# Mutating a nanobody against a DUF7477 domain

The starting design is a nanobody that rests all three CDR loops, and a little of its framework, against a DUF7477 domain-containing protein from flowering plants (Mesangiospermae). All structures and binding effects here are computed predictions, and experiments might show otherwise.

Target sequence: MLCKRSHHKIDNDVVLGYHYNVADIRLAQHIEKGNEDGLFISSVASSQNLWALIMDAGTGFSDQVYELSPFFLHKEWIQENLEKSYYISEVAGANNGSSLVVMSKGQSWI

Starting nanobody: QVQLVESGGGLVQAGGSLRLSCAASGSTSSILQTGWYRQAPGKQRELVAAINSGGGTYYADSVKGRFTLSRDNAKNTVYLQMNSLKPEDTAVYYCNVIARGLYWGQGTQVTVSS

Numbering runs sequentially along each chain and follows no antibody scheme. Target residues are marked as such, and all others are the binder's.

Q33, A50, N52 and Y58 surround target F72, with Q33 and N52 hydrogen-bonding to the backbone on either side of it. L32 lies against target L73, V91 and A92. In CDR3, I98 and L102 meet the helix around target I78, and R100 forms a salt bridge with target E90. Framework residues Y37 and W104 touch target K75.

1. Does predicted binding go up, go down or stay flat with L32V/I51P/N96R? Down, sharply, and the mutant cannot be placed reliably. L32 has a hydrophobic seat, whereas I51 and N96 only graze the target. Proline may distort its strand, or arginine may repel target K75, but the mutations cannot be judged separately.

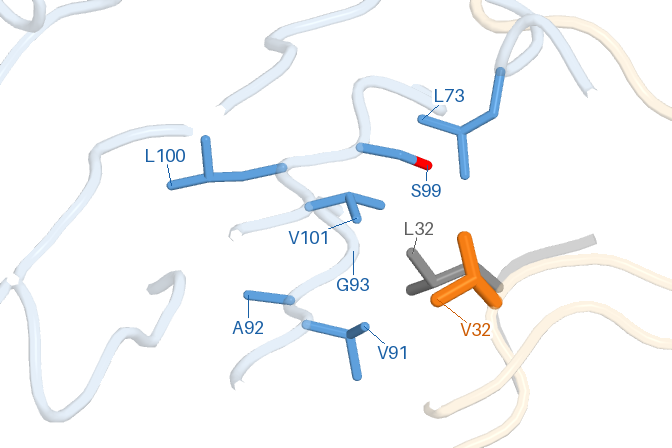
L32V on the earlier pose near target L73, V91 and A92, with the old side chain gray, the new one orange and target residues blue. Each close-up shows one of several predicted models, with close polar atoms joined by dashes; only those that persist from model to model count as bonds in the text.

2. What would you anticipate from Q33M/N52M? A steep predicted decline, with no dependable pose. The original amides hydrogen-bond to the backbone of target L73 and F71. Methionine offers greasy bulk without a comparable polar group, so losing those bonds is a plausible cause.

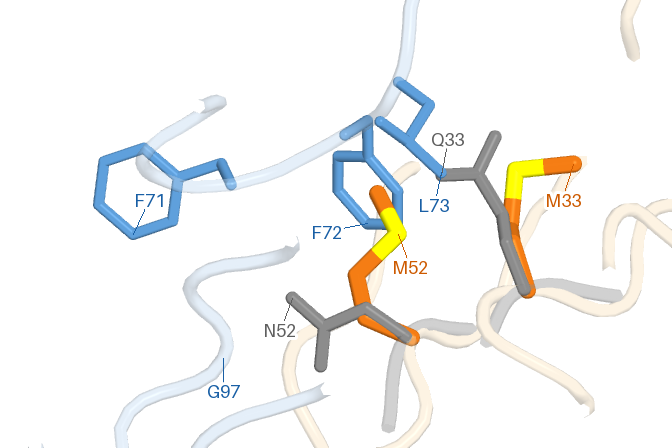
Q33M/N52M on the earlier pose near target F71, F72 and L73.

3. Would Q33W/N52T bind better or worse than the running best? Far worse, by prediction, and its placement is uncertain. The same backbone bonds are at stake: tryptophan may crowd target F72, while threonine may hold its hydroxyl too far back to replace the amide.

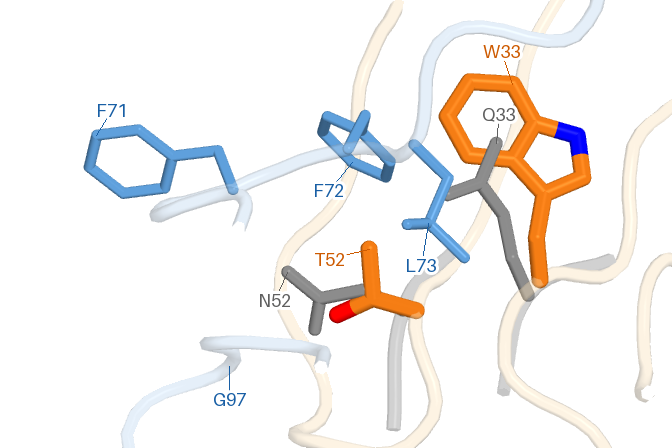
Q33W/N52T on the earlier pose near target F71, F72 and L73.

4. Does S53G/G54R/T57M make a weaker binder? Yes, it is predicted to be much weaker, with no settled position. The original residues only brush target F72 and the stretch around target G97, so lost contacts explain little. Moving a glycine could reshape the CDR2 turn.

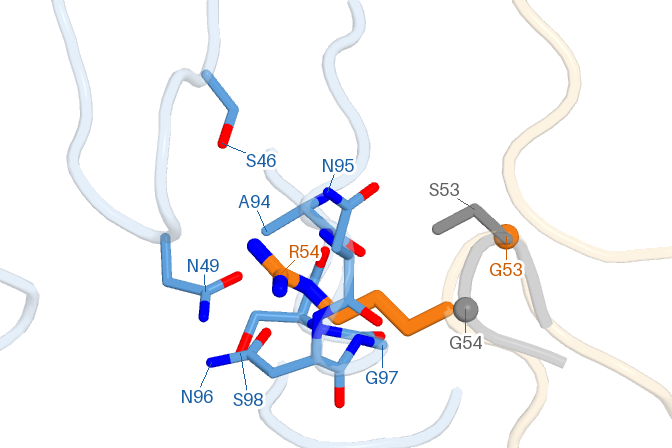
S53G/G54R on the earlier pose near target A94, N95 and G97.

5. Does N96I/A99M hold on more tightly? Seemingly not: its modelled grip loosens greatly, leaving no clear pose. N96 sits lightly by target K75, and A99 by target I88 and V91. The lysine may prefer a polar neighbour, or methionine may lack room.

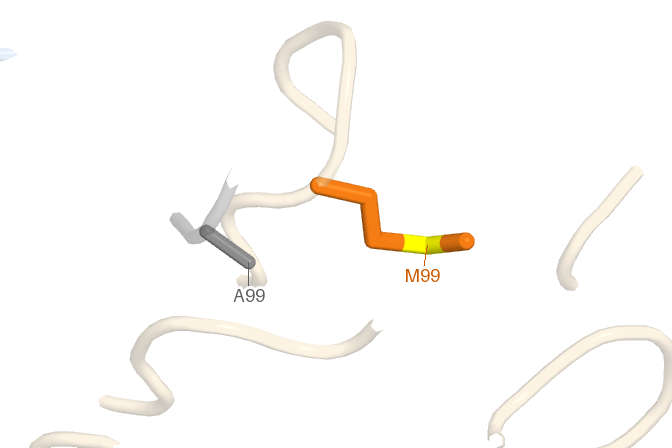
A99M, with no target residue close enough to be drawn.

6. Is binding up, down or flat with G54R/G101S? Far down in the prediction, with the docking unresolved. G54 skims the loop around target N95, and G101 skims target I88. Glycine permits tight turns and close approaches, which may matter more than these faint contacts.

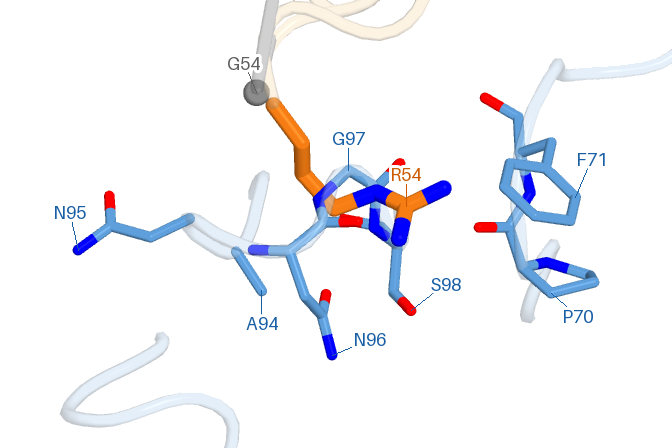
G54R on the earlier pose near target A94, N95 and G97.

7. If you tried N52W/G101W, what would you expect? Computed binding declines severely, and no trustworthy pose emerges. The amide that bonds to target F71 is gone, and large rings occupy two sites that may only accommodate small residues.

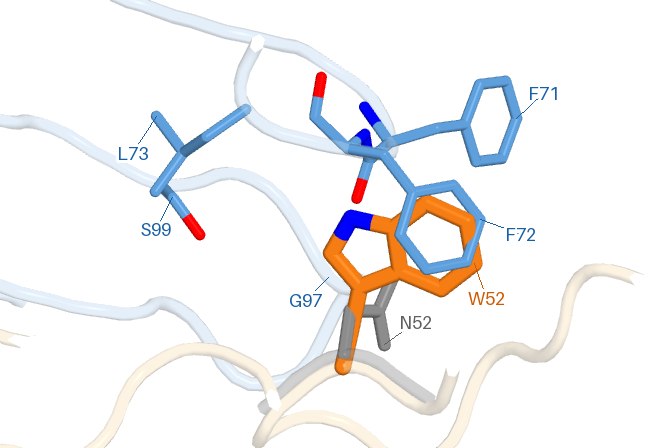
N52W on the earlier pose near target F71, F72 and G97.

8. Would S30A/Q33E/G56R bind better or worse than the running best? Better, by prediction, and all three mutations are carried forward. E33 keeps glutamine's contacts and adds a salt bridge with target K75. Where G56 only grazes target F72, R56 hydrogen-bonds to the backbone of target P70 and N96 and lies along target F71 and G97. Position 30 remains peripheral. Elsewhere, Y37 gains a hydrogen bond to target K75 and N52 one to target G97, while W104 leaves target K75 and L102 leaves target Q79. The new charged residues probably help, though neither is tested alone.

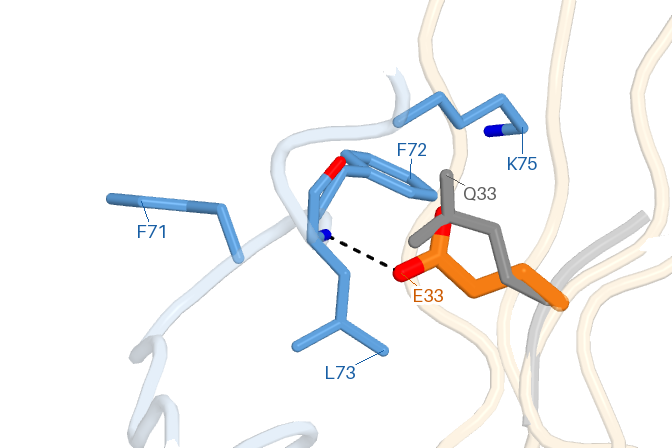
Q33E beside target F72, L73 and K75.

9. Might N52S/S53N/G101S weaken the binder? Yes, greatly, according to the prediction, which cannot place it securely. N52 in the running best bridges the backbones of target F71 and G97, a span that serine may be too short to cover. The other mutations alter only light contacts but could affect loop shape.

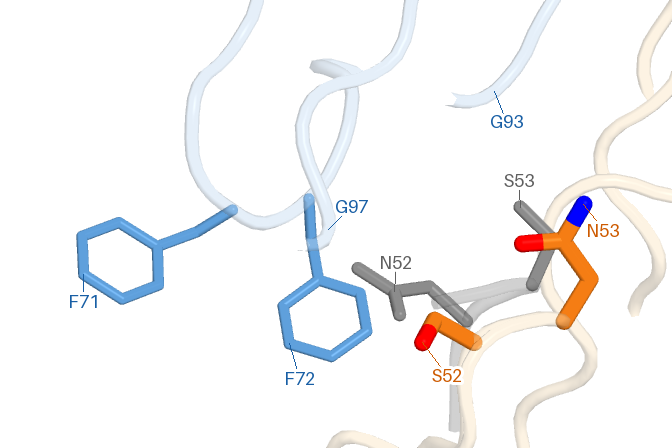
N52S/S53N on the earlier pose near target F71, G93 and G97.

10. Does L32I/N52M/N96W grip more tightly? Apparently not: predicted binding is far weaker, and the nanobody sits differently. Residue 32 moves from target V91 and A92 to target Y87, residue 52 trades its backbone bonds for contact with target E90 and V91, and residue 96 shifts from target K75 to F72. The original polar groups may help specify the orientation.

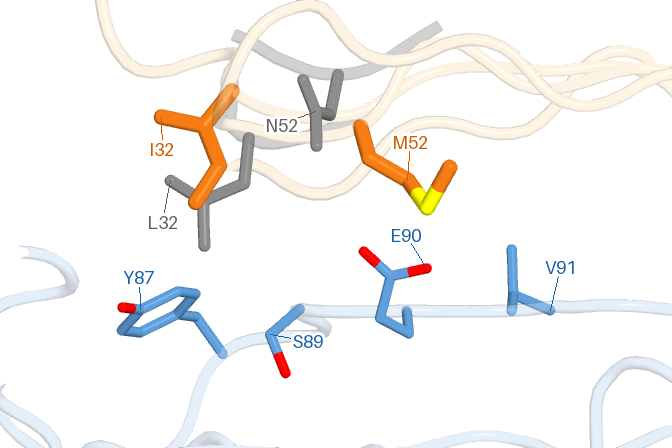
L32I/N52M near target Y87, E90 and V91, with the old binder laid onto the new pose.

11. Up, down or flat for E33A/G54N? Predicted binding goes far down, and the pose becomes uncertain. Alanine can supply neither the salt bridge to target K75 nor a side-chain hydrogen bond to target L73. Replacing G54 may add to the cost.

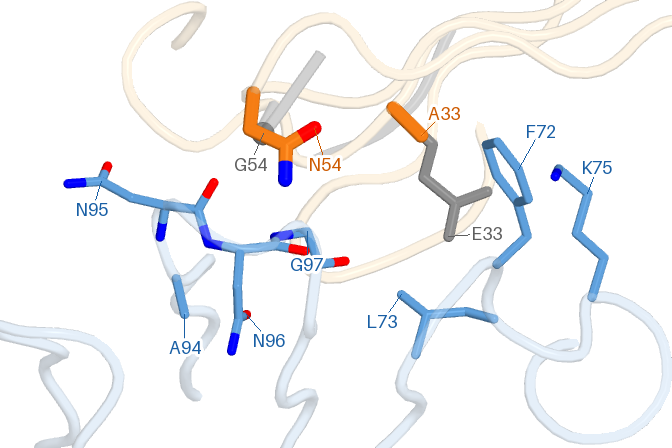
E33A/G54N on the earlier pose near target L73, K75 and N95.

12. What outcome would you anticipate for I51F/G54A/L102M? A large predicted decline. Positions 51 and 54 lose their faint contacts, and M102 touches target K75 and Q79 but gives up leucine's hydrophobic partners, target I78 and L82. R100 also loses its backbone bond to target S89. Gains elsewhere, including a hydrogen bond from S53 to target S99, apparently do not compensate.

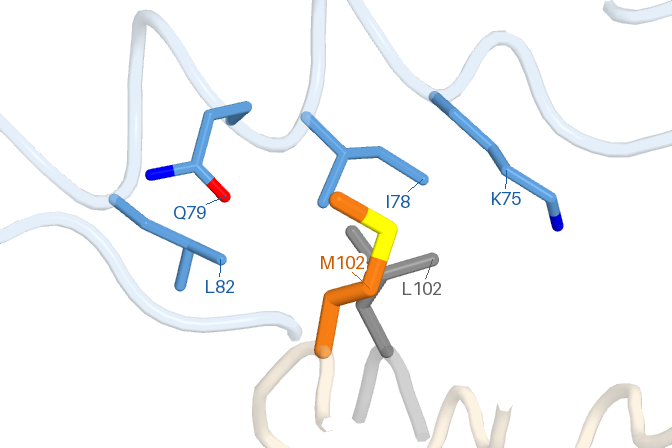
L102M beside target K75, I78, Q79 and L82.

13. Is R56H/Y58E/G101R better or worse than the running best? Far worse in the model, with no reliable placement. Histidine lacks arginine's reach toward the backbone of target P70 and N96, and glutamate replaces an aromatic neighbour of target F72 with a charge. Either could hurt, as could bulk at 101.

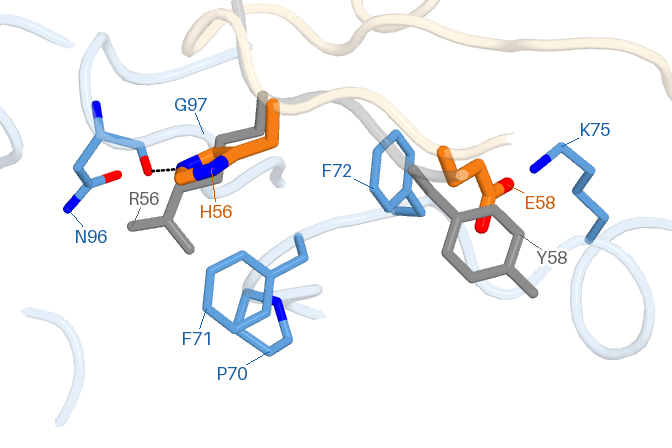
R56H/Y58E beside target P70, F71 and F72.

14. Would E33Q/G54N make a weaker binder? Yes, it is predicted to be far weaker, and its pose is unclear. Glutamine removes the charge that pairs with target K75. Yet the starting design docks with Q33, so suspicion also falls on G54N, shared with mutant 11.

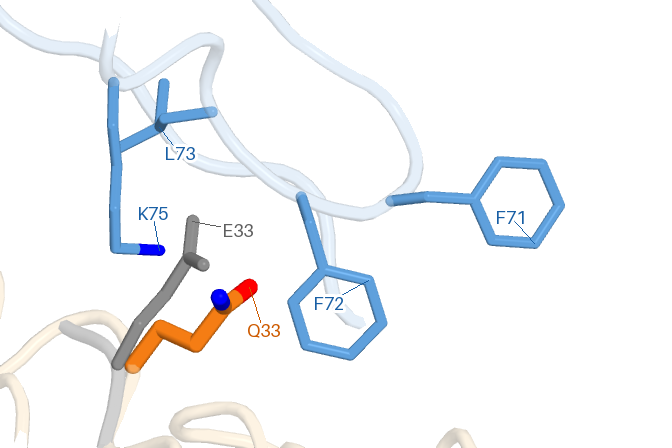
E33Q on the earlier pose near target F72, L73 and K75.

15. Does L32Y/Y58T hold the target more tightly? Seemingly not: its predicted grip loosens. Y32 keeps target V91 but exchanges target A92 for I88, while T58 still touches target F72. Despite new backbone bonds elsewhere, R100 loses its salt bridge with target E90 and N52 its bond to target G97. The larger residue at 32 may be nudging the interface out of register.

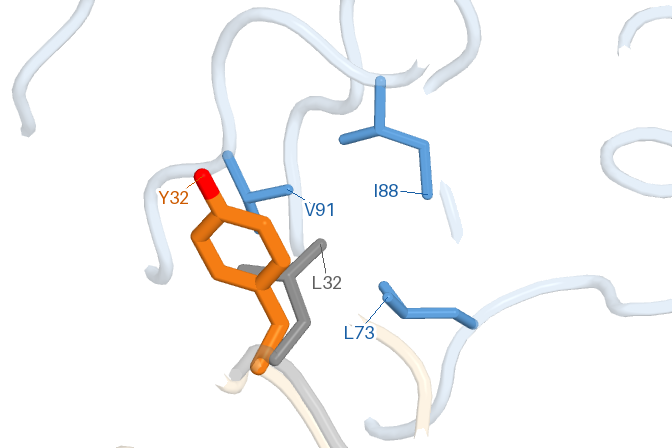
L32Y near target L73, I88 and V91, with the old binder laid onto the new pose.

16. Does L32V/A50N send binding up, down or nowhere? Up, by prediction, and this mutant becomes the running best. V32 retains target V91 and A92, N50 retains target F72, and L102 regains target Q79. Such similar contacts do not really explain the gain. Valine's acceptability here does suggest that mutant 1 suffers from its other mutations.

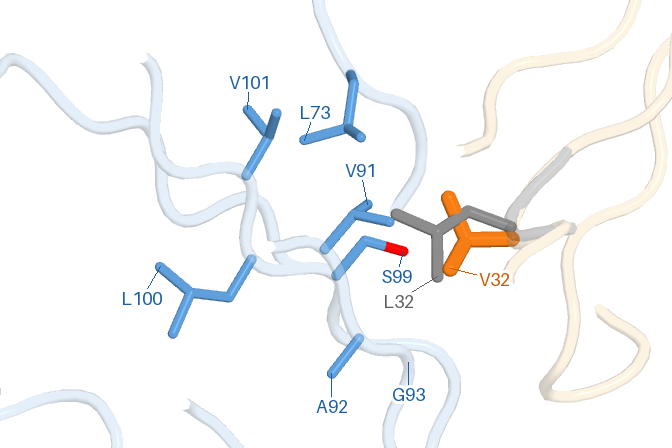
L32V beside target L73, V91 and A92.

17. What would you expect of N50A/N52L/Y58K? A large fall in computed binding. All three positions still touch target F72, but leucine cannot make asparagine's bonds to target F71 and G97, and V32, R56 and I98 each lose some packing. Since A50 is tolerated earlier, N52L and Y58K are the likelier causes of so large a drop.

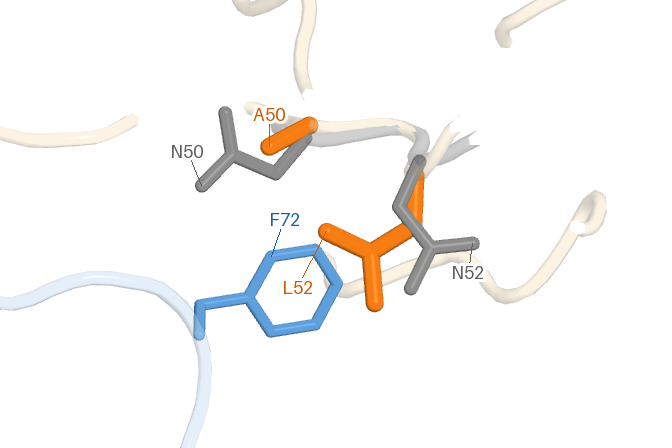
N50A/N52L near target F72, with the old binder laid onto the new pose.

18. Would V32W/E33D/L102V fare better or worse than the running best? Much worse in predicted binding, with no convincing pose. Tryptophan may overfill the site at target V91 and A92. Aspartate keeps the charge but may fall short of target L73 and K75, and valine has less reach toward target I78 and L82.

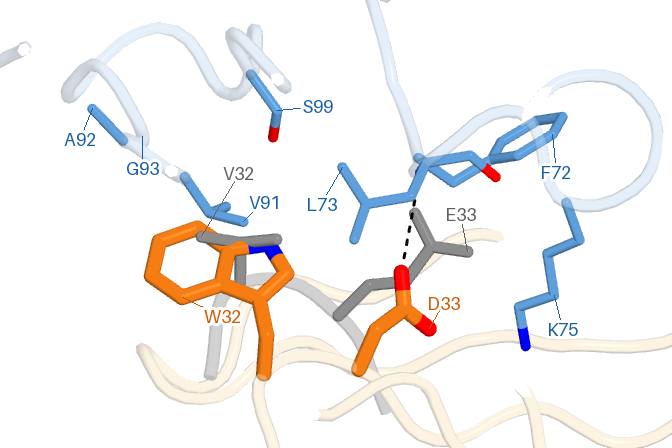
V32W/E33D beside target L73, K75, V91 and A92.

19. Does N50T/R56F weaken binding? Yes, the prediction is weaker. T50 stays against target F72, and F56 covers target F71, N96 and G97 but lacks arginine's bond to target P70. N52 also swaps its usual backbone partners for target A94. Aromatic contact seems an incomplete substitute for that polar network.

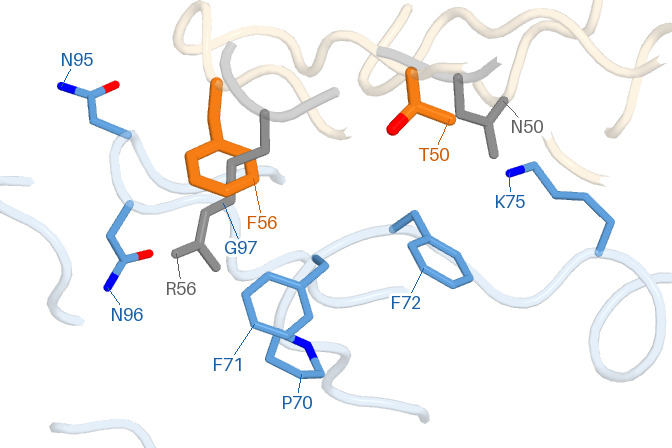
N50T/R56F beside target P70, F71, F72 and G97.

The best design overall is mutant 16, carrying S30A/L32V/Q33E/A50N/G56R. It is predicted to bind far better than the start, and its interface is modelled with confidence.

Final nanobody: QVQLVESGGGLVQAGGSLRLSCAASGSTSAIVETGWYRQAPGKQRELVANINSGGRTYYADSVKGRFTLSRDNAKNTVYLQMNSLKPEDTAVYYCNVIARGLYWGQGTQVTVSS

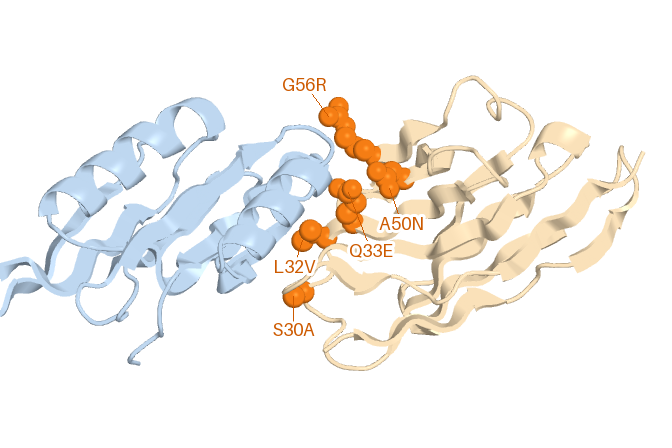
The final complex, with the target pale blue, the binder pale orange and side chains that differ from the start as orange spheres.

The predictions favor a binder that surrounds target F72 while hydrogen-bonding to the nearby backbone. N50 and Y58 flank the ring, and the bonds come from glutamate at 33, asparagine at 52 and a long arginine at 56. Target K75 suits acidic and polar partners: E33, Y37 and the binder's N96. Modest aliphatic side chains serve the hydrophobic patches, with V32 at target V91 and A92, and I98 and L102 along the helix. R100 supplies the positive charge for target E90.

The predictions disfavor mutants that replace N52, shorten or neutralize E33, put an aromatic residue at 32, or give G54 or G101 a side chain. Each of these mutations comes with others, so the warnings are inferences. Together they suggest preserving the loop glycines and the reach of the polar side chains before adding hydrophobic bulk.